# A helical minibinder against BlaI

The site on BlaI, a bacterial transcriptional regulator, posed a problem of mixed chemistry. Aliphatic and aromatic side chains lay among threonines, a histidine and several charged groups, so a binder had to cover nonpolar surface while accommodating polar neighbors that would otherwise face water.

Target sequence: MARPNSVYPTELELQILKVLWAAEPMTVREVRETLAAGGRGLAHTTVITMLGTMVEKGQVEKLDPVQGKAFRFAPLIGREDVSKGMLGDLVDRVFDGSAEAVMLSLFDVADLDEDELKSLRKLLNKKMREARS

Starting binder sequence: MSIKEQVRKVAREEYLELKRKIEEEGITDEDELERVVFEFIMELRKKLPPEAAALRYMAEAFIMEGIFSGELDEAWELFERRLEAAQ

Folding the sequences together gives this model.
Amino acid sequence: MARPNSVYPTELELQILKVLWAAEPMTVREVRETLAAGGRGLAHTTVITMLGTMVEKGQVEKLDPVQGKAFRFAPLIGREDVSKGMLGDLVDRVFDGSAEAVMLSLFDVADLDEDELKSLRKLLNKKMREARS
Amino acid sequence: MSIKEQVRKVAREEYLELKRKIEEEGITDEDELERVVFEFIMELRKKLPPEAAALRYMAEAFIMEGIFSGELDEAWELFERRLEAAQ
């Protein structure tokens, strides 16, 4: 099936990243408490295991304690990195690396009105000027 | 060496080191327990090949549960029995 992508987080990994983007760096306890406050109560051991996996995947970094005894964790990838990774994976896996094919497919499923098409035309013209440089 | 034998050897070495550290340093604070558990997990992942992932996760789960429940020795014994039964 599909090969894992290092910047393509699972749903739960993404929730942890969102927590860290809002308040890095954080300890395991702080991450768990924040997730619980948002309605995702997870076992202590589950959060430890997930952070370990996310460090292994290069999504977060482990930081030595500054005060206290707990490790702290900070995100290594940002929201934009995640978005690019997910789109890149789609381009590669489904459309064999063809960004044009992805764009054509989006036009087939999207009900774009005239104003939206005009906006896309502006973006395309801007990209064409950038590519010439 | 088989994957099972590799996991037993590495997990035993790291378990004994973890146990020694907890006992000799008198670690009882939850934050410090979290730190030493995280180090244990990362050492297993560093020292074991990707093919060992399922058995490695089993070791992680048993040891973590044992540390936070205060039953580390029992957790190791249960893991070892489960490892022997694994295909």

Nothing was measured in a lab; structures and outcomes alike were computed predictions. Each variant was built on the best design so far, called the incumbent, and compared with it. The starting binder met the target mainly through helix 2, with support from helix 3.

## Helix 2 at target H44 and the K69–F71 loop

Binder E34 lay against target V28 and H44 and hydrogen-bonded to the histidine. The substitution E34→W came out behind in the prediction. Tryptophan still touched both residues and reached target I48, but the hydrogen bond disappeared, as did binder E30's contacts with target H44 and binder F68's with target I48. Despite some new contacts further along helix 2, the bulky ring probably disturbed its neighbors.

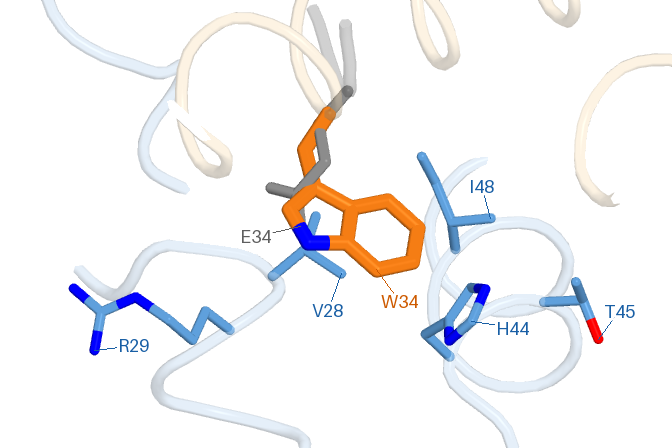
E34→W near target V28, H44 and I48, with the old side chain gray, the new one orange and target residues blue. These views use one predicted model apiece and draw its polar contacts as dashes; the discussion ignores those that don't recur across predictions.

R35→F replaced a binder arginine that hydrogen-bonded to the backbone of target K69 and rested on target F71. The calculation disfavored it. Phenylalanine touched target P65, K69 and F71, but its ring could not donate a hydrogen bond, and the extra packing apparently did not make up for that.

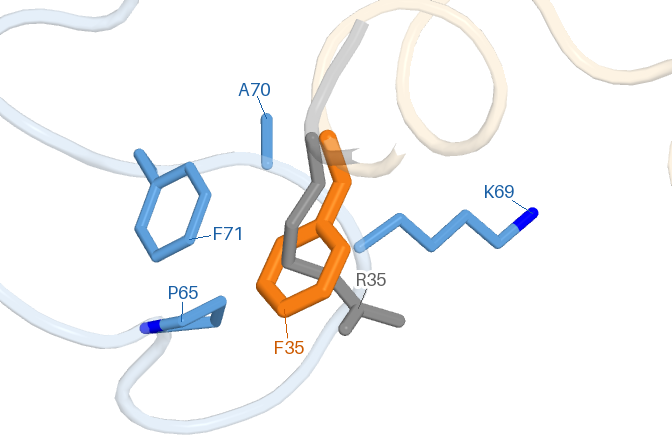
R35→F beside target P65, K69, A70 and F71.

E34→A cut the binder glutamate at target V28 and H44 back to a methyl group. This variant came out ahead in the prediction and became the incumbent. Alanine touched only target V28, while binder D31 added packing against its salt-bridge partner, target R29. The gain came despite a lost hydrogen bond, suggesting that a short side chain let the helix seat more comfortably.

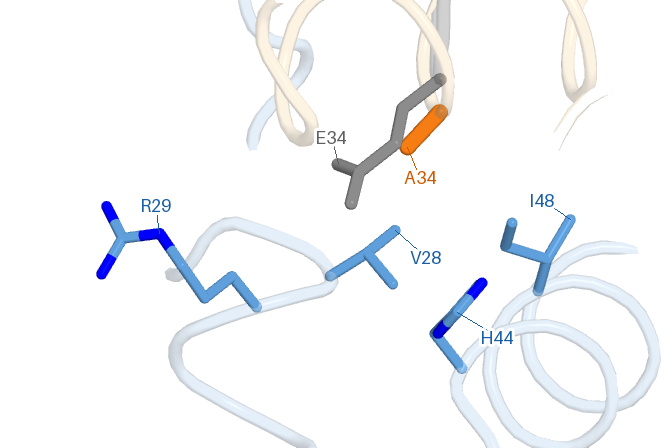
E34→A with target V28, R29, H44 and I48.

## Around target I48 and R29

On helix 3, binder F68 covered target H44, T45 and I48. With F68→H, the design was less likely to bind, by the model. Histidine formed no lasting contact with the target, although binder M64 picked up target T49. The smaller, more polar ring was probably a poorer cover for this partly nonpolar patch.

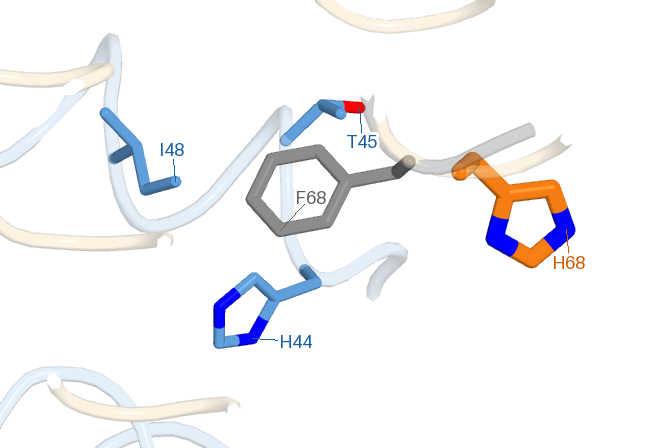
F68→H opposite target H44, T45 and I48.

V37→F enlarged a binder valine that sat on target I48. It fell far behind in the prediction. Phenylalanine reached no additional partner, and the salt bridge between binder E32 and target K69 was lost. Crowding was a plausible cause, though the contacts alone did not explain so large a drop.

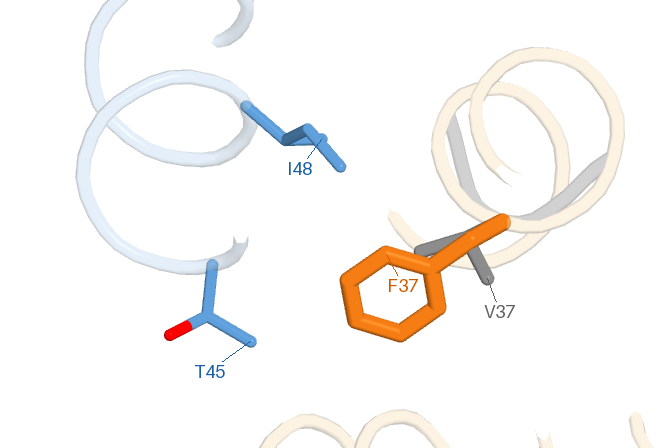
V37→F next to target T45 and I48.

Binder D31 formed a salt bridge with target R29 and lay against both that arginine and target A70. D31→Y was strongly disfavored by the calculation. The model could not place this variant reliably, so its contacts were unknown. Loss of the charge pair was a likely cause, perhaps compounded by the ring's size.

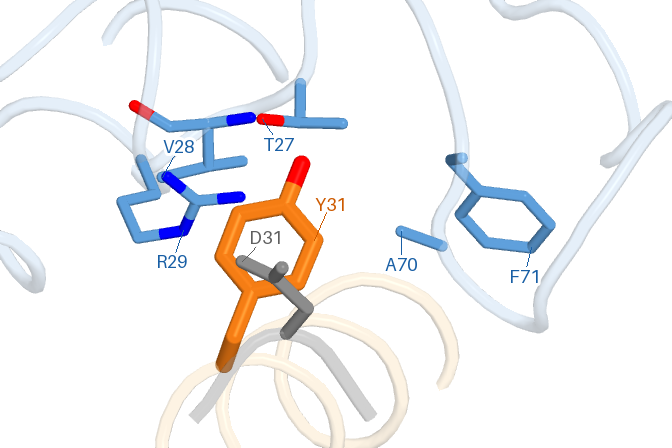
D31→Y overlaid on the earlier design's pose, near target R29, A70 and F71.

## Across the target's helices and loop

M42→L put a branched side chain in place of the binder methionine that touched target G52 and E56. The variant came out behind in the prediction. Leucine met target K62 instead, and binder E32 lost its salt bridge to target K69. Methionine's length and flexibility may have suited the shallow surface over the glycine better.

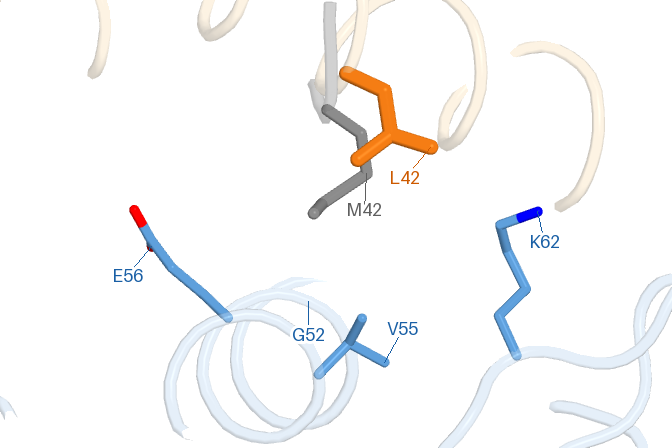
M42→L among target G52, V55, E56 and K62.

R35→E reversed the charge of the binder arginine, which in this incumbent lay along target K69 and F71 and bonded to the K69 backbone. By the model, the result was much less likely to bind. Glutamate made backbone hydrogen bonds of its own, to target A70 and F71, but binder D31 came away from target A70 and binder A34 from target V28. The new bonds may have come at the price of shifting an already acidic stretch of helix.

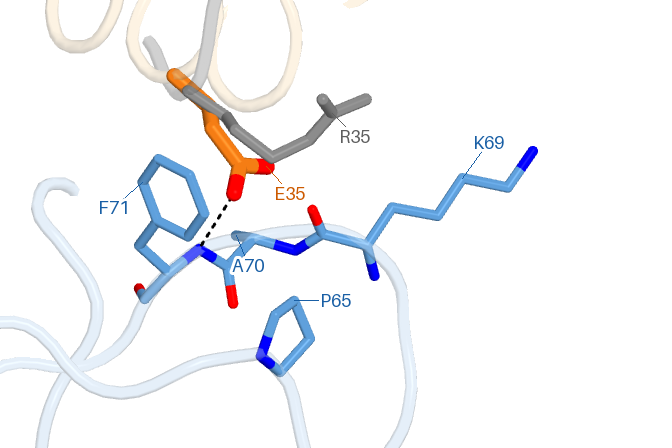
R35→E at the target loop bearing P65, K69, A70 and F71.

D31→Q exchanged the binder aspartate at target R29 and A70 for a longer, neutral amide. The calculation disfavored it heavily. Glutamine still touched both residues but lacked the salt bridge, and binder A34 lost contact with target V28. That pointed to charge as the important property, since a polar side chain in the same place was not enough.

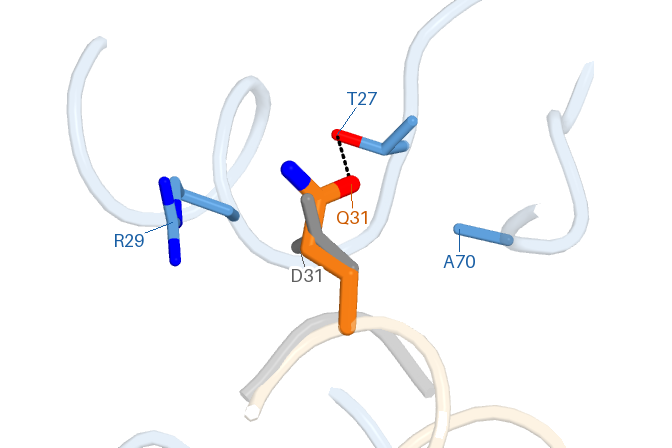
D31→Q beside target T27, R29 and A70.

One variant combined E39→M, where the binder glutamate leaned on target F71, with F68→H, where the phenylalanine spanned target H44, T45 and I48. It came out far behind in the prediction. Methionine kept the F71 contact, while histidine again found no stable partner. F68→H alone had cost less on the same incumbent, so removing the glutamate probably added to the penalty.

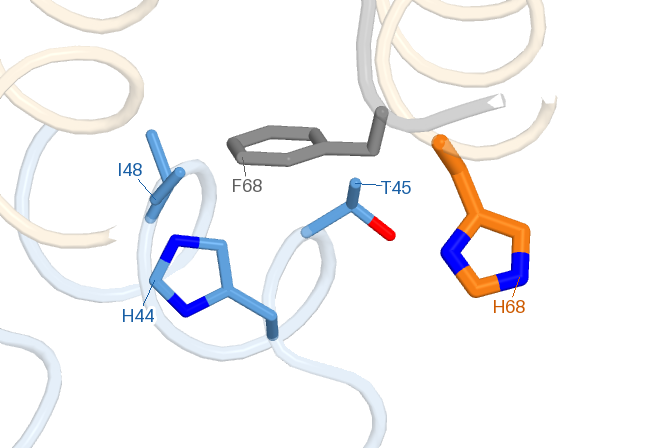
The F68→H half of the double substitution, with target H44, T45 and I48.

D31→L placed a nonpolar side chain of similar shape where the binder aspartate paired with target R29 and touched target A70. This made binding far less likely, by the model. No trustworthy arrangement of the complex emerged. Aromatic, amide and aliphatic replacements had now all fared badly, consistent with a need for negative charge opposite the arginine.

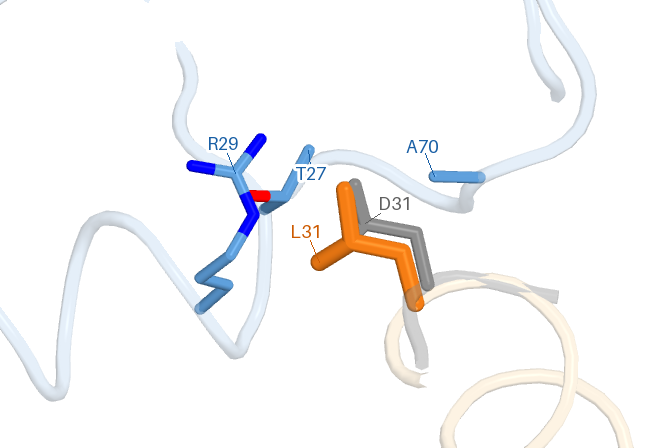
D31→L superimposed on the earlier design's pose, with target T27, R29 and A70.

A34→M lengthened the binder alanine, whose only partner was target V28. It was disfavored by the calculation. Methionine reached target V28, H44 and I48, just as tryptophan had. In both cases, touching more of the target seemed not to repay the cost of fitting a large side chain here.

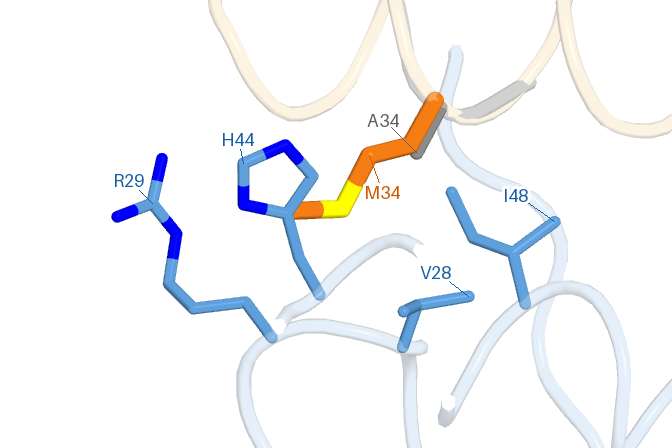
A34→M facing target V28, H44 and I48.

E39→K reversed the charge of the binder glutamate beside target F71. The variant trailed the incumbent in the prediction. Lysine touched the same ring, so the contacts offered no explanation. One possibility was that positive charge was unwelcome near a target surface carrying K62 and K69.

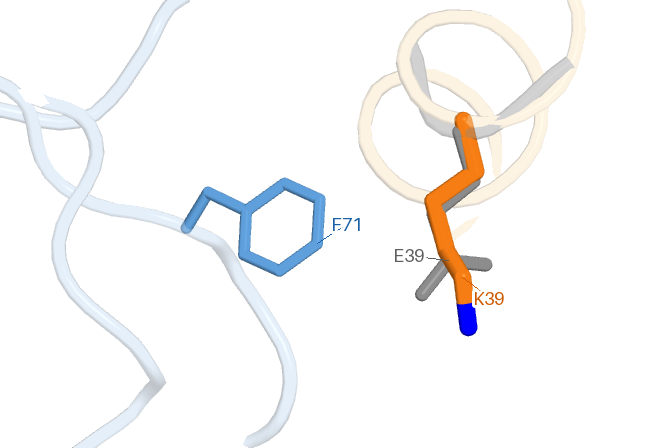
E39→K alongside target F71.

R35→D and R45→H replaced two binder arginines together. The first had engaged target K69 and F71, while the second had a hydrogen bond to target T53 and a salt bridge to target E56. The pair was strongly disfavored by the calculation. Aspartate bonded to the target F71 backbone and, as with R35→E, binder D31 and A34 lost their packing on target A70 and V28. Histidine hydrogen-bonded to target E56 but gave up the salt bridge and the link to T53. Either substitution could have contributed.

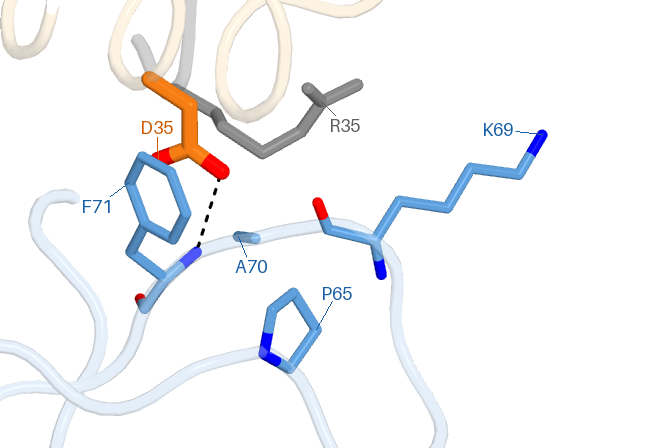
R35→D from the paired substitution, near target K69, A70 and F71.

## Along the target helix from H44 to E56

A34→D introduced a short acid where the binder alanine touched target V28. The calculation favored it, and it was carried forward as the incumbent. Aspartate kept that contact and restored packing and a hydrogen bond with target H44, although binder E32 lost its salt bridge to target K69. It appeared to supply the original glutamate's polar interaction in a side chain compact enough for the space.

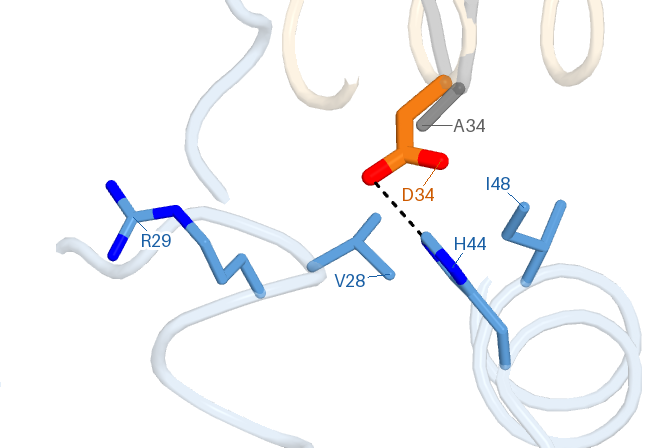
A34→D with target V28, R29, H44 and I48.

M42→T shortened the binder methionine lying across target G52 and E56. The model rated this design less likely to bind. Threonine made no persistent contact with the target. Like leucine, it probably lacked the reach to cover this part of the helix.

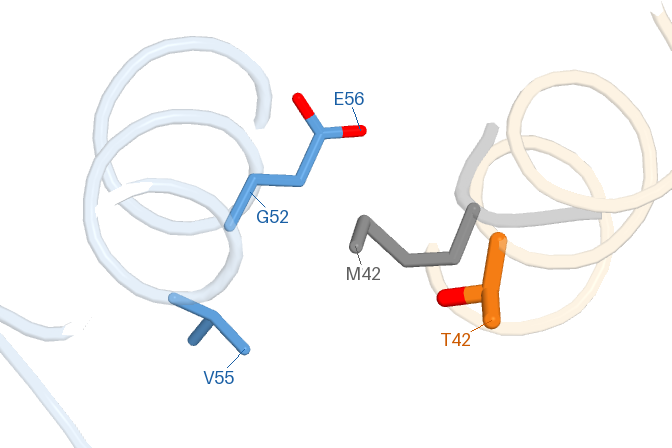
M42→T opposite target G52, V55 and E56.

E30→D and F68→Y were made together. Binder E30 had touched target H44 and formed a salt bridge with target R32, while binder F68 rested on target H44 and I48. The variant came out about level in the prediction, and the incumbent stayed. Aspartate lost steady contact with the target, whereas tyrosine covered target H44, T45 and I48, and binder E32 regained its bridge to target K69. Both substitutions may have been mild, or their effects may have cancelled.

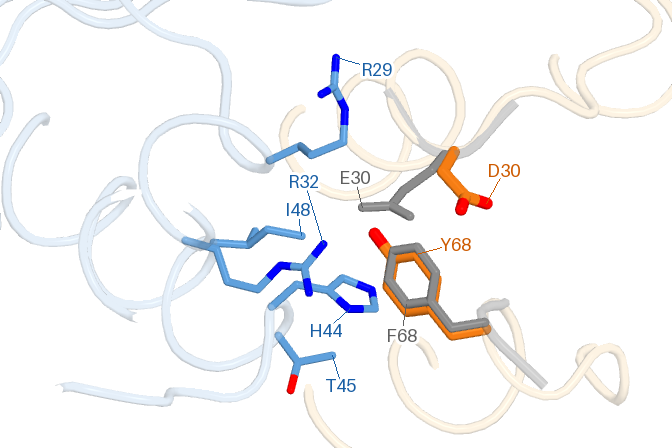
F68→Y and E30→D with target R32, H44, T45 and I48.

I41→V and M64→G trimmed two binder residues, an isoleucine that only grazed target I48 and a methionine that lay on target T45. Together they came out ahead in the prediction, and both were kept. Valine touched target T49, and glycine stayed at the fringe of target T45. Binder D34 and F38 gained contact with target I48, and binder E32 paired with target K69, while some contacts lapsed, including binder E30's bridge to target R32. Less bulk may have let the helices settle closer, but neither substitution could be credited alone.

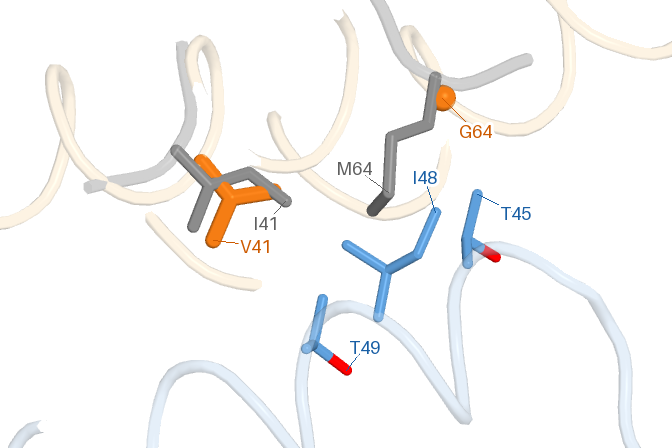
M64→G and I41→V across from target T45, I48 and T49.

E65→I and F68→L altered helix 3, where binder E65 just brushed target T45 and binder F68 covered target H44, T45 and I48. The combination was much less likely to bind, by the model. Isoleucine remained marginal, leucine held only target H44, and binder F38 lost target L51. Reduced coverage at position 68 would fit the histidine result, though the share due to E65→I was unknown.

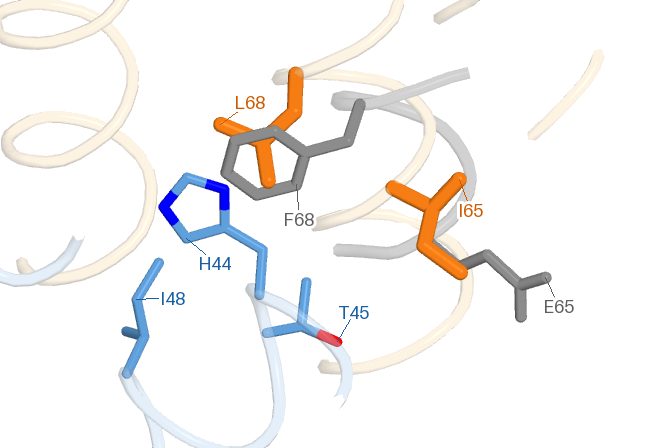
F68→L and E65→I near target H44, T45 and I48.

## What the BlaI surface wanted from a binder

The best design overall carried E34→D, I41→V and M64→G, and came out far ahead of the start in the prediction, with a confidently modelled interface.

Final binder sequence: MSIKEQVRKVAREEYLELKRKIEEEGITDEDELDRVVFEFVMELRKKLPPEAAALRYMAEAFIGEGIFSGELDEAWELFERRLEAAQ

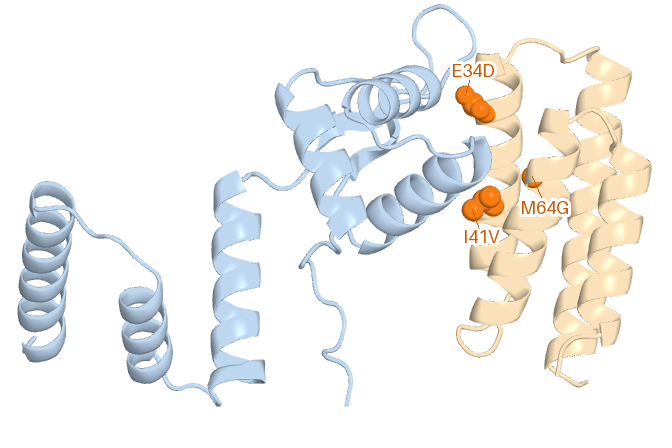
The whole final complex, with the target pale blue, the binder pale orange and the side chains that differ from the start as orange spheres.

The predictions favored an aspartate at binder position 31, opposite target R29, and an arginine at 35, bonded to the backbone of the target loop. They preferred glutamate at 39 beside target F71, a flexible methionine at 42 over target G52, and phenylalanine at 68 across target H44, T45 and I48, with tyrosine tolerated in one paired variant. Binder F38 packed broadly in the modelled interface but was never varied, and binder R45 linked target T53 and E56 but was never changed alone.

Near target V28, H44 and I48, the calculation favored compact side chains on helix 2: aspartate or, less so, alanine at 34, and valine at 37. It also favored valine at 41 together with glycine at 64. By the model, the things to avoid were bulk at 34 or 37, a neutral residue at 31, reversed charge at 35 or 39, and smaller side chains at 42 or 68.